The binder covers a patch of the esterase YqiA from Fastidiosibacteraceae that centres on a short helix and the loop leading into it. A strand borders this patch on one side, and a second helix with its adjoining loops borders the other. The surface mixes nonpolar side chains with polar and charged ones.

Target sequence: MTNNYFLYLHGFQGSPNSPKAQKLKAWLSDQFPEASIDAPELPMQTKAALDLTHKLLDDAKTDNKVIIGSSLGGYMAHLLKQTRDDVAKVILINPAARLDLIAQMPAYNHMHDEAMALFNAMPKTLTSLSDYLLLLQEDDQTTPINLALAVFNGAQIDLKSGQGHAYSDIEVSFDVIRQFLTVHSTVCDS

The starting design is a 64-residue helical minibinder that faces the target with its first and third helices.

Starting sequence: MEKLLRQIEKFYEFARKKISKEDAEYFKELIEEFKENLDDPEILEKVLKAQQKVFSYVIYKAQN

Computed backbone of the complex, before any changes:
Amino acid sequence: MTNNYFLYLHGFQGSPNSPKAQKLKAWLSDQFPEASIDAPELPMQTKAALDLTHKLLDDAKTDNKVIIGSSLGGYMAHLLKQTRDDVAKVILINPAARLDLIAQMPAYNHMHDEAMALFNAMPKTLTSLSDYLLLLQEDDQTTPINLALAVFNGAQIDLKSGQGHAYSDIEVSFDVIRQFLTVHSTVCDS
Amino acid sequence: MEKLLRQIEKFYEFARKKISKEDAEYFKELIEEFKENLDDPEILEKVLKAQQKVFSYVIYKAQN
């Protein structure tokens, strides 16, 4: 059995110890007892955050690397999948998708430059969207799901409602996550 | 794209009561154009920009 490496990336001003992160880490440890799991506290600066995530992924010497990202951390997971060749799958929870459009909102004025830096780092042509699972809440009023639906056409999409942007009751999606991580589609060998 | 269209239409129905009639009609026209040209990236871009503009307005109103 291939040992999984799970990397959890929290969102802007989030925490690797949020209720969502804690529930997810505990569940992953239960379902994949031989897996390694990292959930770092991410620096605010884009370059530092990317350097940290690249180092963690480089240090993980397993064949099966999975990145799980929430909100802005979802965009980072997406970026890492598109710019590395050793990430097997990504799971994006209410991800930020069009940072160029999101950065124009007044709520994001204080992080505009960092958001644009991440946006500008993304390749223009996306690949391997079948390796993506999106967990979206229709009532998300922070990162509109329609941007994610447009960007991730070709990914596996799970639409639910009632939890908003926080998605703190993540266990409602554990069955979908397990199926995605254990699906018989073995064409992804990195 | 059918799923994206349905979600954009749902957002339109939510938002049309919160913006001017002129803005709602313009947004609806773009949605209809997208419905007839689901694979056209330029039309998709126009729809997404219009939706984001409406979304930003609606969120701003909610914050006052």

All structures and binding outcomes described here are computed, and none is measured. Each mutant is built on, and compared with, the best design so far, called the parent. Replacements are always in the binder.

## Mutant 1: E45I and L48Q

E45I with L48Q scores far below the parent, which stays. In the parent's third helix, Glu45 forms a salt bridge with target Arg98, and Leu48 rests on target Leu147 and Ala150. The mutant cannot be placed reliably on the target. Isoleucine removes the charge and glutamine brings a polar group to a nonpolar spot, so either could be responsible.

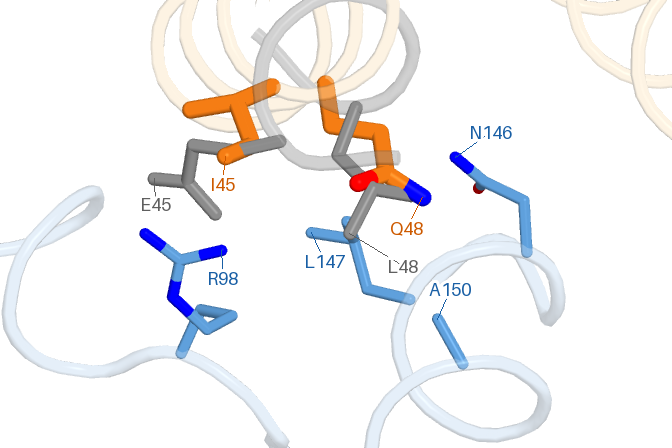
L48Q and E45I near target Arg98, Leu147 and Ala150, with old side chains in gray, new ones in orange and target residues in blue. Here and below, any dashes link polar atoms that lie close in one sampled model; the discussion ignores those that don't recur across predictions.

## Mutant 2: Q7Y and E45D

With Q7Y and E45D, the design scores about level with the parent and is not kept. Gln7, in the first helix, hydrogen-bonds to target Glu138, makes a backbone hydrogen bond with Asn146, and touches Ile145 and Leu149. Tyr7 gives up the backbone bond but keeps the rest and reaches target Leu159. Asp45 preserves the bridge to target Arg98. Elsewhere, binder Lys10 loses its salt bridge to Glu138 and binder Leu4 leaves Leu149, so gains and losses may cancel.

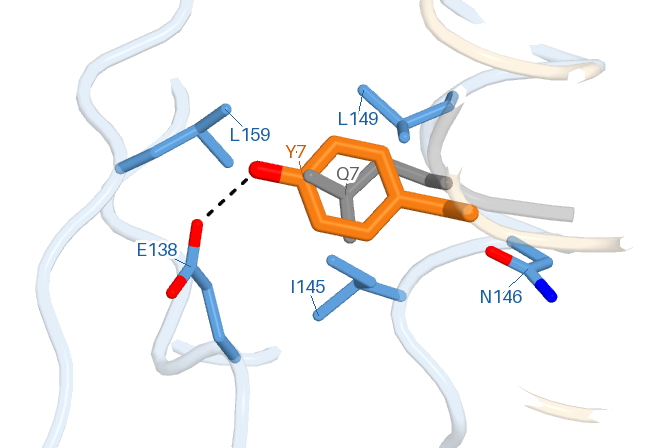
Q7Y with target Glu138, Ile145, Asn146, Leu149 and Leu159.

## Mutant 3: M1L and Q7R

The pair M1L and Q7R is predicted to bind worse and is dropped. Met1, at the binder's tip, only grazes target Asn153, so the well-connected position 7 is the likelier cause. Arginine could in principle pair with target Glu138, but may be too long for the space. No dependable complex emerges to check this.

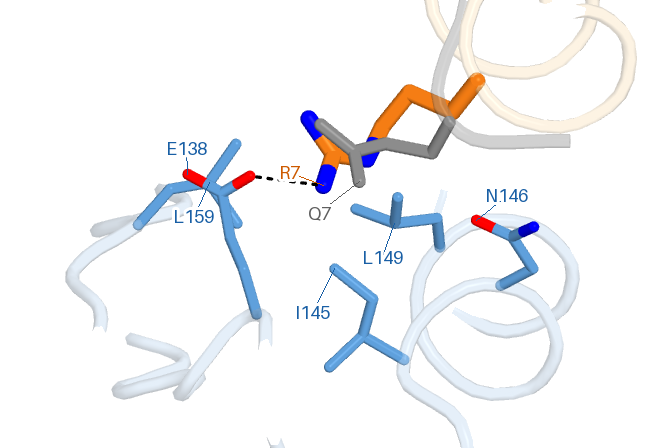
Q7R with target Glu138, Ile145, Asn146, Leu149 and Leu159.

## Mutant 4: L48I and S56T

L48I plus S56T scores below the parent, which is retained. Leu48 lies against target Leu147 and Ala150, while Ser56 just brushes target Met105. The mutant's position on the target is uncertain. Both new residues branch at the beta carbon, which suits a helix less well than leucine does and may alter the fit of the third helix.

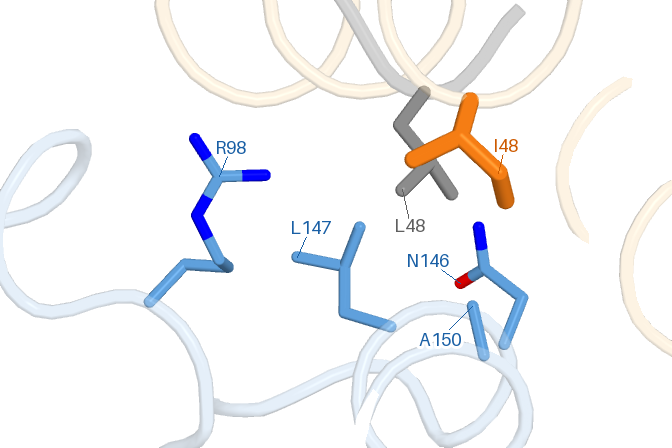
L48I with target Arg98, Asn146, Leu147 and Ala150.

## Mutant 5: K3L

K3L alone is predicted to bind better and becomes the parent. Lys3, in the first helix, lies against target Leu159 without a charged partner, whereas Leu3 settles on target Leu149. Binder Gln52 also gains contact with Leu147, though binder Gln7 loses its backbone bond to Asn146. The gain belongs to this one replacement, probably because leucine suits these nonpolar surroundings better than a charged side chain.

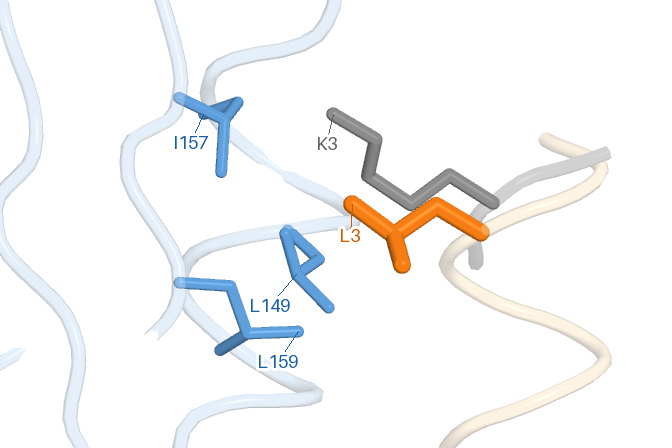
K3L with target Leu149, Ile157 and Leu159.

## Mutant 6: K35G and Q51N

Together, K35G and Q51N score above the parent, and both carry forward. Position 35, in the second helix, has no lasting contact with the target before or after. In the third helix, Asn51 keeps the hydrogen bond that Gln51 makes to target Asn146, without the accompanying packing. Binder Gln52 loses touch with Leu147. The contacts do not explain the gain, and neither replacement can be credited alone.

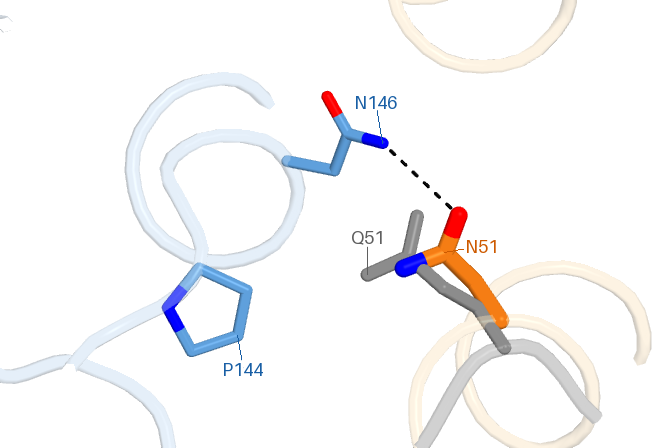
Q51N with target Pro144 and Asn146.

## Mutant 7: L3M and Q7T

Combining L3M and Q7T gives a design predicted to bind far worse, and it is discarded. In the parent, Leu3 sits on target Leu149, and Gln7 bonds to target Glu138 while lying across Ile145, Leu149 and Leu159. The mutant finds no convincing placement. Threonine may be too short to reach Glu138, and flexible methionine may fit less snugly than leucine.

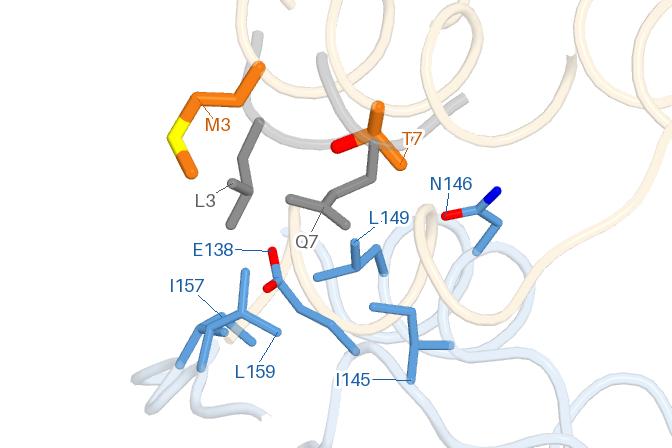
Q7T and L3M, laid onto the earlier design's pose, with target Glu138, Leu149, Ile157 and Leu159.

## Mutant 8: Q7Y and F55N

Q7Y, this time with F55N, scores far below the parent and is not adopted. Phe55, in the third helix, spreads over target Met105 and the loop residues Gln141, Thr142 and Pro144. The mutant has no reliable bound structure. Since Tyr7 is tolerated in mutant 2, albeit on an earlier parent, suspicion falls on exchanging the broad ring for a small polar amide.

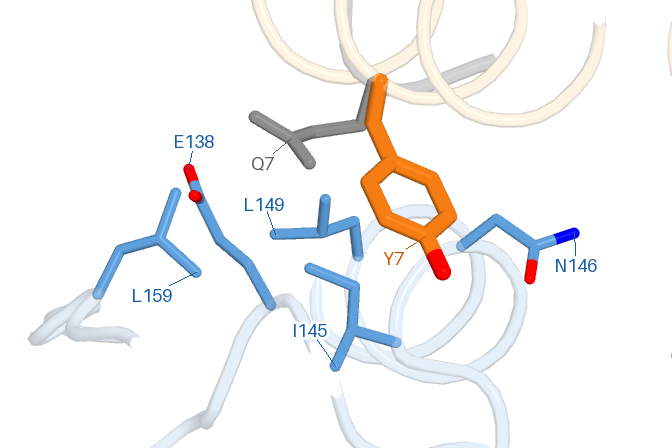
Q7Y with target Glu138, Ile145, Asn146, Leu149 and Leu159.

## Mutant 9: L4F and Q52V

The design carrying L4F and Q52V is predicted to bind better and takes over as parent. Phe4 touches the same target residues as Leu4: Asn146, Leu149 and Ala150. Gln52 meets only target Leu101, whereas Val52 also engages Met105 and Leu147. Binder Phe55 adds Thr143, while binder Met1 leaves Asn153 and Gln7 leaves Ile145. Valine's fit in a nonpolar cluster is a plausible source of the gain, although it is not tested alone.

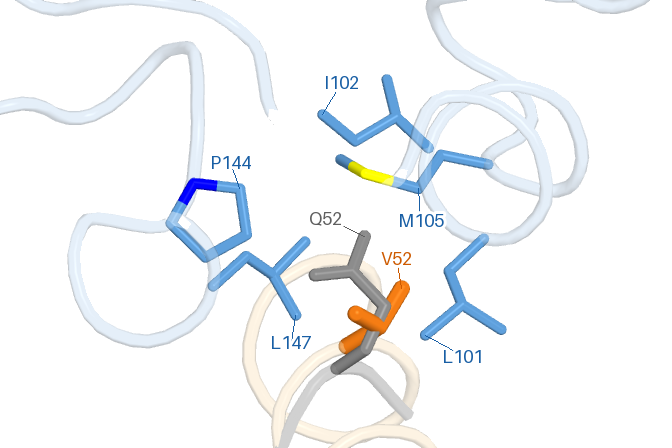
Q52V with target Leu101, Met105, Pro144 and Leu147.

## Mutant 10: L3I and F55L

L3I and F55L score below the parent, so neither is kept. Leu3 now spans target Leu149 and Ile157, but Ile3 reaches only Leu149. Leu55 holds on to target Met105 and Pro144 while losing the loop from Gln141 to Thr143, and binder Ile59 also leaves Gln141. Both replacements are nonpolar, which suggests that size and shape matter as well.

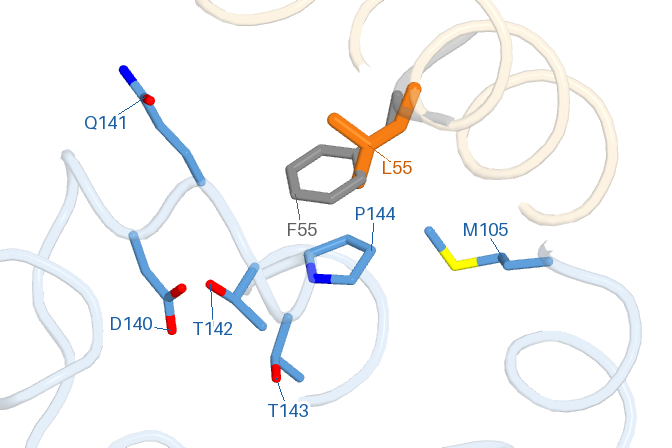
F55L with target Met105 and the loop from Asp140 to Pro144.

## Mutant 11: E45L and V52I

With E45L and V52I, predicted binding is far worse, and the parent stands. Glu45 bridges to target Arg98, though it also sits near the like-charged Asp100. Leucine removes both the attraction and the repulsion. Isoleucine adds bulk where Val52 fits among target Leu101, Met105 and Leu147. The modelled complex is too uncertain to tell a lost bridge from crowding.

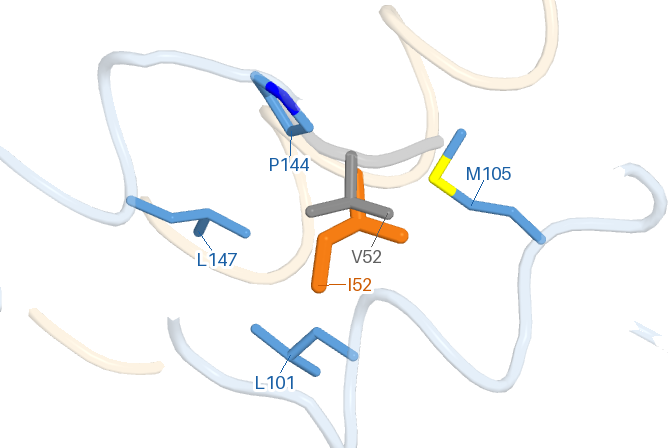
V52I, laid onto the earlier design's pose, with target Leu101, Met105, Pro144 and Leu147.

## Mutant 12: L48S and N51L

L48S paired with N51L scores far below the parent and is set aside. Ser48 only skims target Arg98, Leu101 and Leu147, in place of leucine's firm contact with Leu147 and Ala150. Leu51 touches Leu147 but cannot make the side-chain hydrogen bond to target Asn146. Binder Ile8 loses Asn146 too, while Met1 gains Ala150. Swapping the polar and nonpolar roles of these neighbours appears to mismatch the target's central helix.

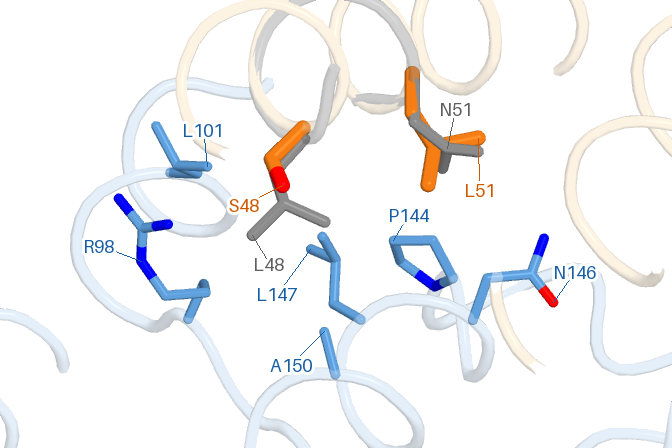
L48S and N51L with target Arg98, Leu101, Asn146, Leu147 and Ala150.

## Mutant 13: F4Y and E45D

The F4Y and E45D mutant is predicted to bind worse and goes no further. Tyr4 keeps phenylalanine's contacts with target Asn146, Leu149 and Ala150, and Asp45 still pairs with Arg98, now clear of Asp100. Binder Met1 gains Ala150 and Asn153. However, target Asn146 loses its hydrogen bond with binder Asn51 and its contact with Ile8. As Asp45 is tolerated in mutant 2, the added hydroxyl may be what disturbs this area.

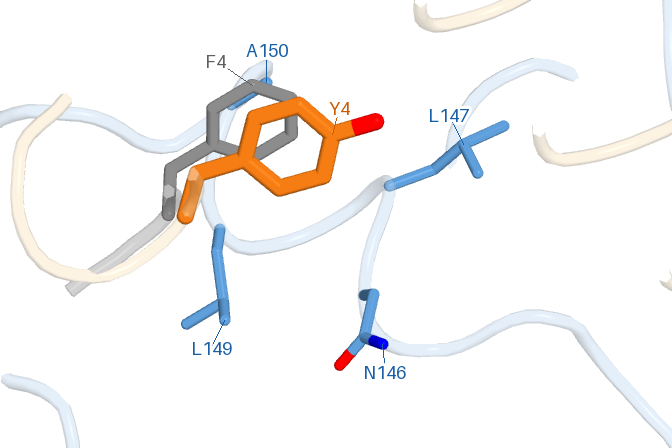
F4Y with target Asn146, Leu147, Leu149 and Ala150.

## Mutant 14: F55M and I59A

F55M with I59A scores below the parent, leaving it in place. Of the target surface that Phe55 covers, Met55 retains only Pro144. Further along the third helix, Ala59 scarcely reaches target Gln141, which Ile59 rests against. As in mutant 10, a slimmer residue at position 55 seems to leave the loop poorly covered.

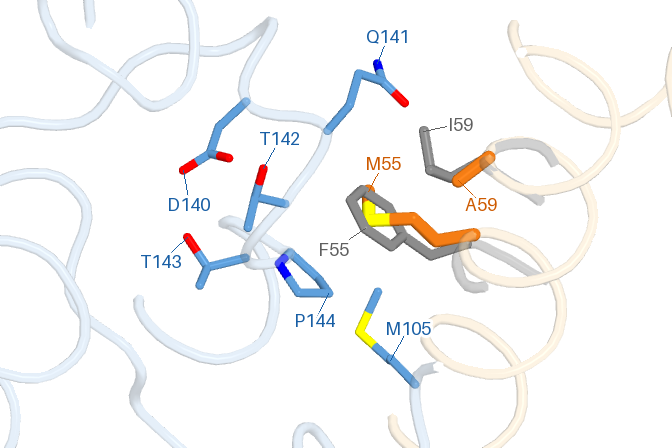
F55M and I59A with target Met105 and the loop from Asp140 to Pro144.

## Mutant 15: L3F and E45A

Introducing L3F and E45A yields a design predicted to bind far worse, and the parent is unchanged. No trustworthy complex is obtained. Phenylalanine may be too large for the place of Leu3 against target Leu149 and Ile157, and alanine cannot pair with target Arg98. Every mutant lacking an acid at position 45 fares this way, which points to the salt bridge, though each carries a second replacement.

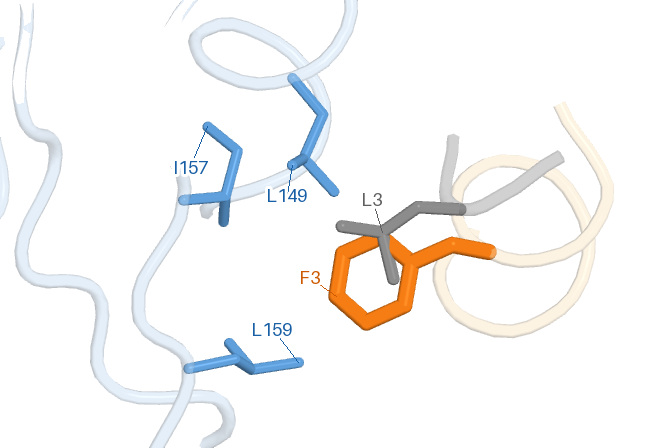
L3F with target Leu149, Ile157 and Leu159.

## Mutant 16: F4L and I8L

F4L and I8L score above the parent, and both are kept. The restored Leu4 meets target Asn146, Leu149 and Ala150 just as Phe4 does, and Leu8 touches Asn146 as Ile8 does. Only the contact of binder Met1 with target Asn153 is added, so the contacts explain little. Leucine may favor the first helix or fit more closely. The result also suggests that the gain in mutant 9 does not depend on Phe4.

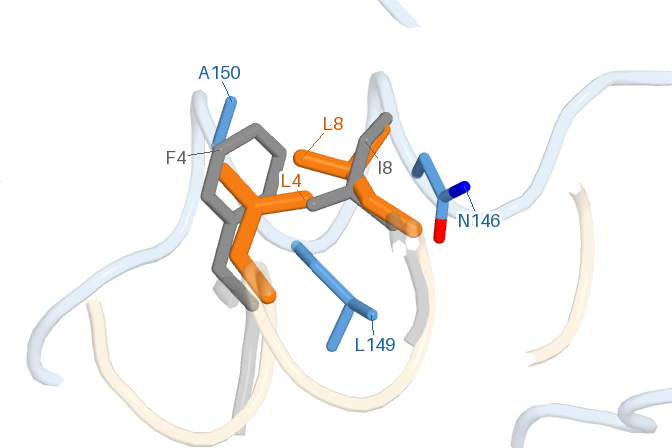
F4L and I8L with target Asn146, Leu149 and Ala150.

## The final design

Mutant 16 is the best design overall. It carries K3L, I8L, K35G, Q51N and Q52V, has a confidently modelled interface, and is predicted to bind far better than the starting design.

Final sequence: MELLLRQLEKFYEFARKKISKEDAEYFKELIEEFGENLDDPEILEKVLKANVKVFSYVIYKAQN

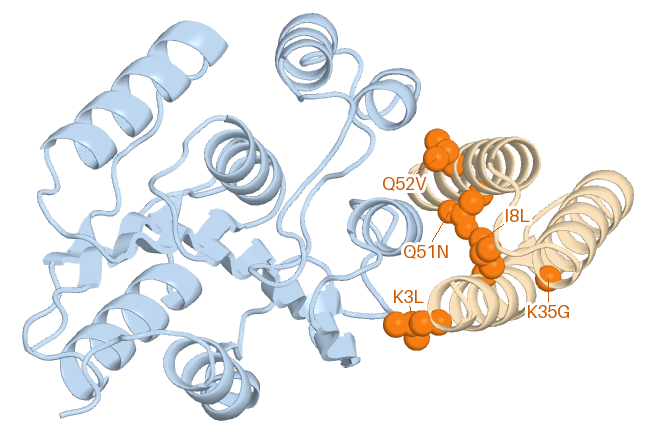
The whole final complex, with the target in pale blue, the binder in pale orange and side chains that differ from the start as orange spheres.

## What the target wants

The predictions favor nonpolar side chains of fitting size on both sides of the target's central helix. On the binder's first helix, these are Leu3 against target Leu149 and Ile157, Leu4 against Asn146, Leu149 and Ala150, and Leu8 against Asn146. On the third, they are Leu48 on target Leu147 and Ala150, a compact Val52 among Leu101, Met105 and Leu147, and an aromatic Phe55 across Met105 and the loop from Gln141 to Pro144.

The favored polar partners are an acid at binder position 45 for target Arg98, a small amide at 51 for Asn146, and a long, neutral hydrogen-bonding residue at 7 for Glu138, which also pairs with binder Lys10.

The predictions argue against lysine at position 3, arginine or threonine at 7, an uncharged residue at 45, a polar one at 48, a nonpolar one at 51, and anything smaller than phenylalanine at 55. Even close substitutes, such as isoleucine at 3, 48 or 52 and tyrosine at 4, appear only in mutants that score below their parents. Apart from the change from lysine to leucine at position 3, these preferences are inferred from paired replacements and are correspondingly less certain.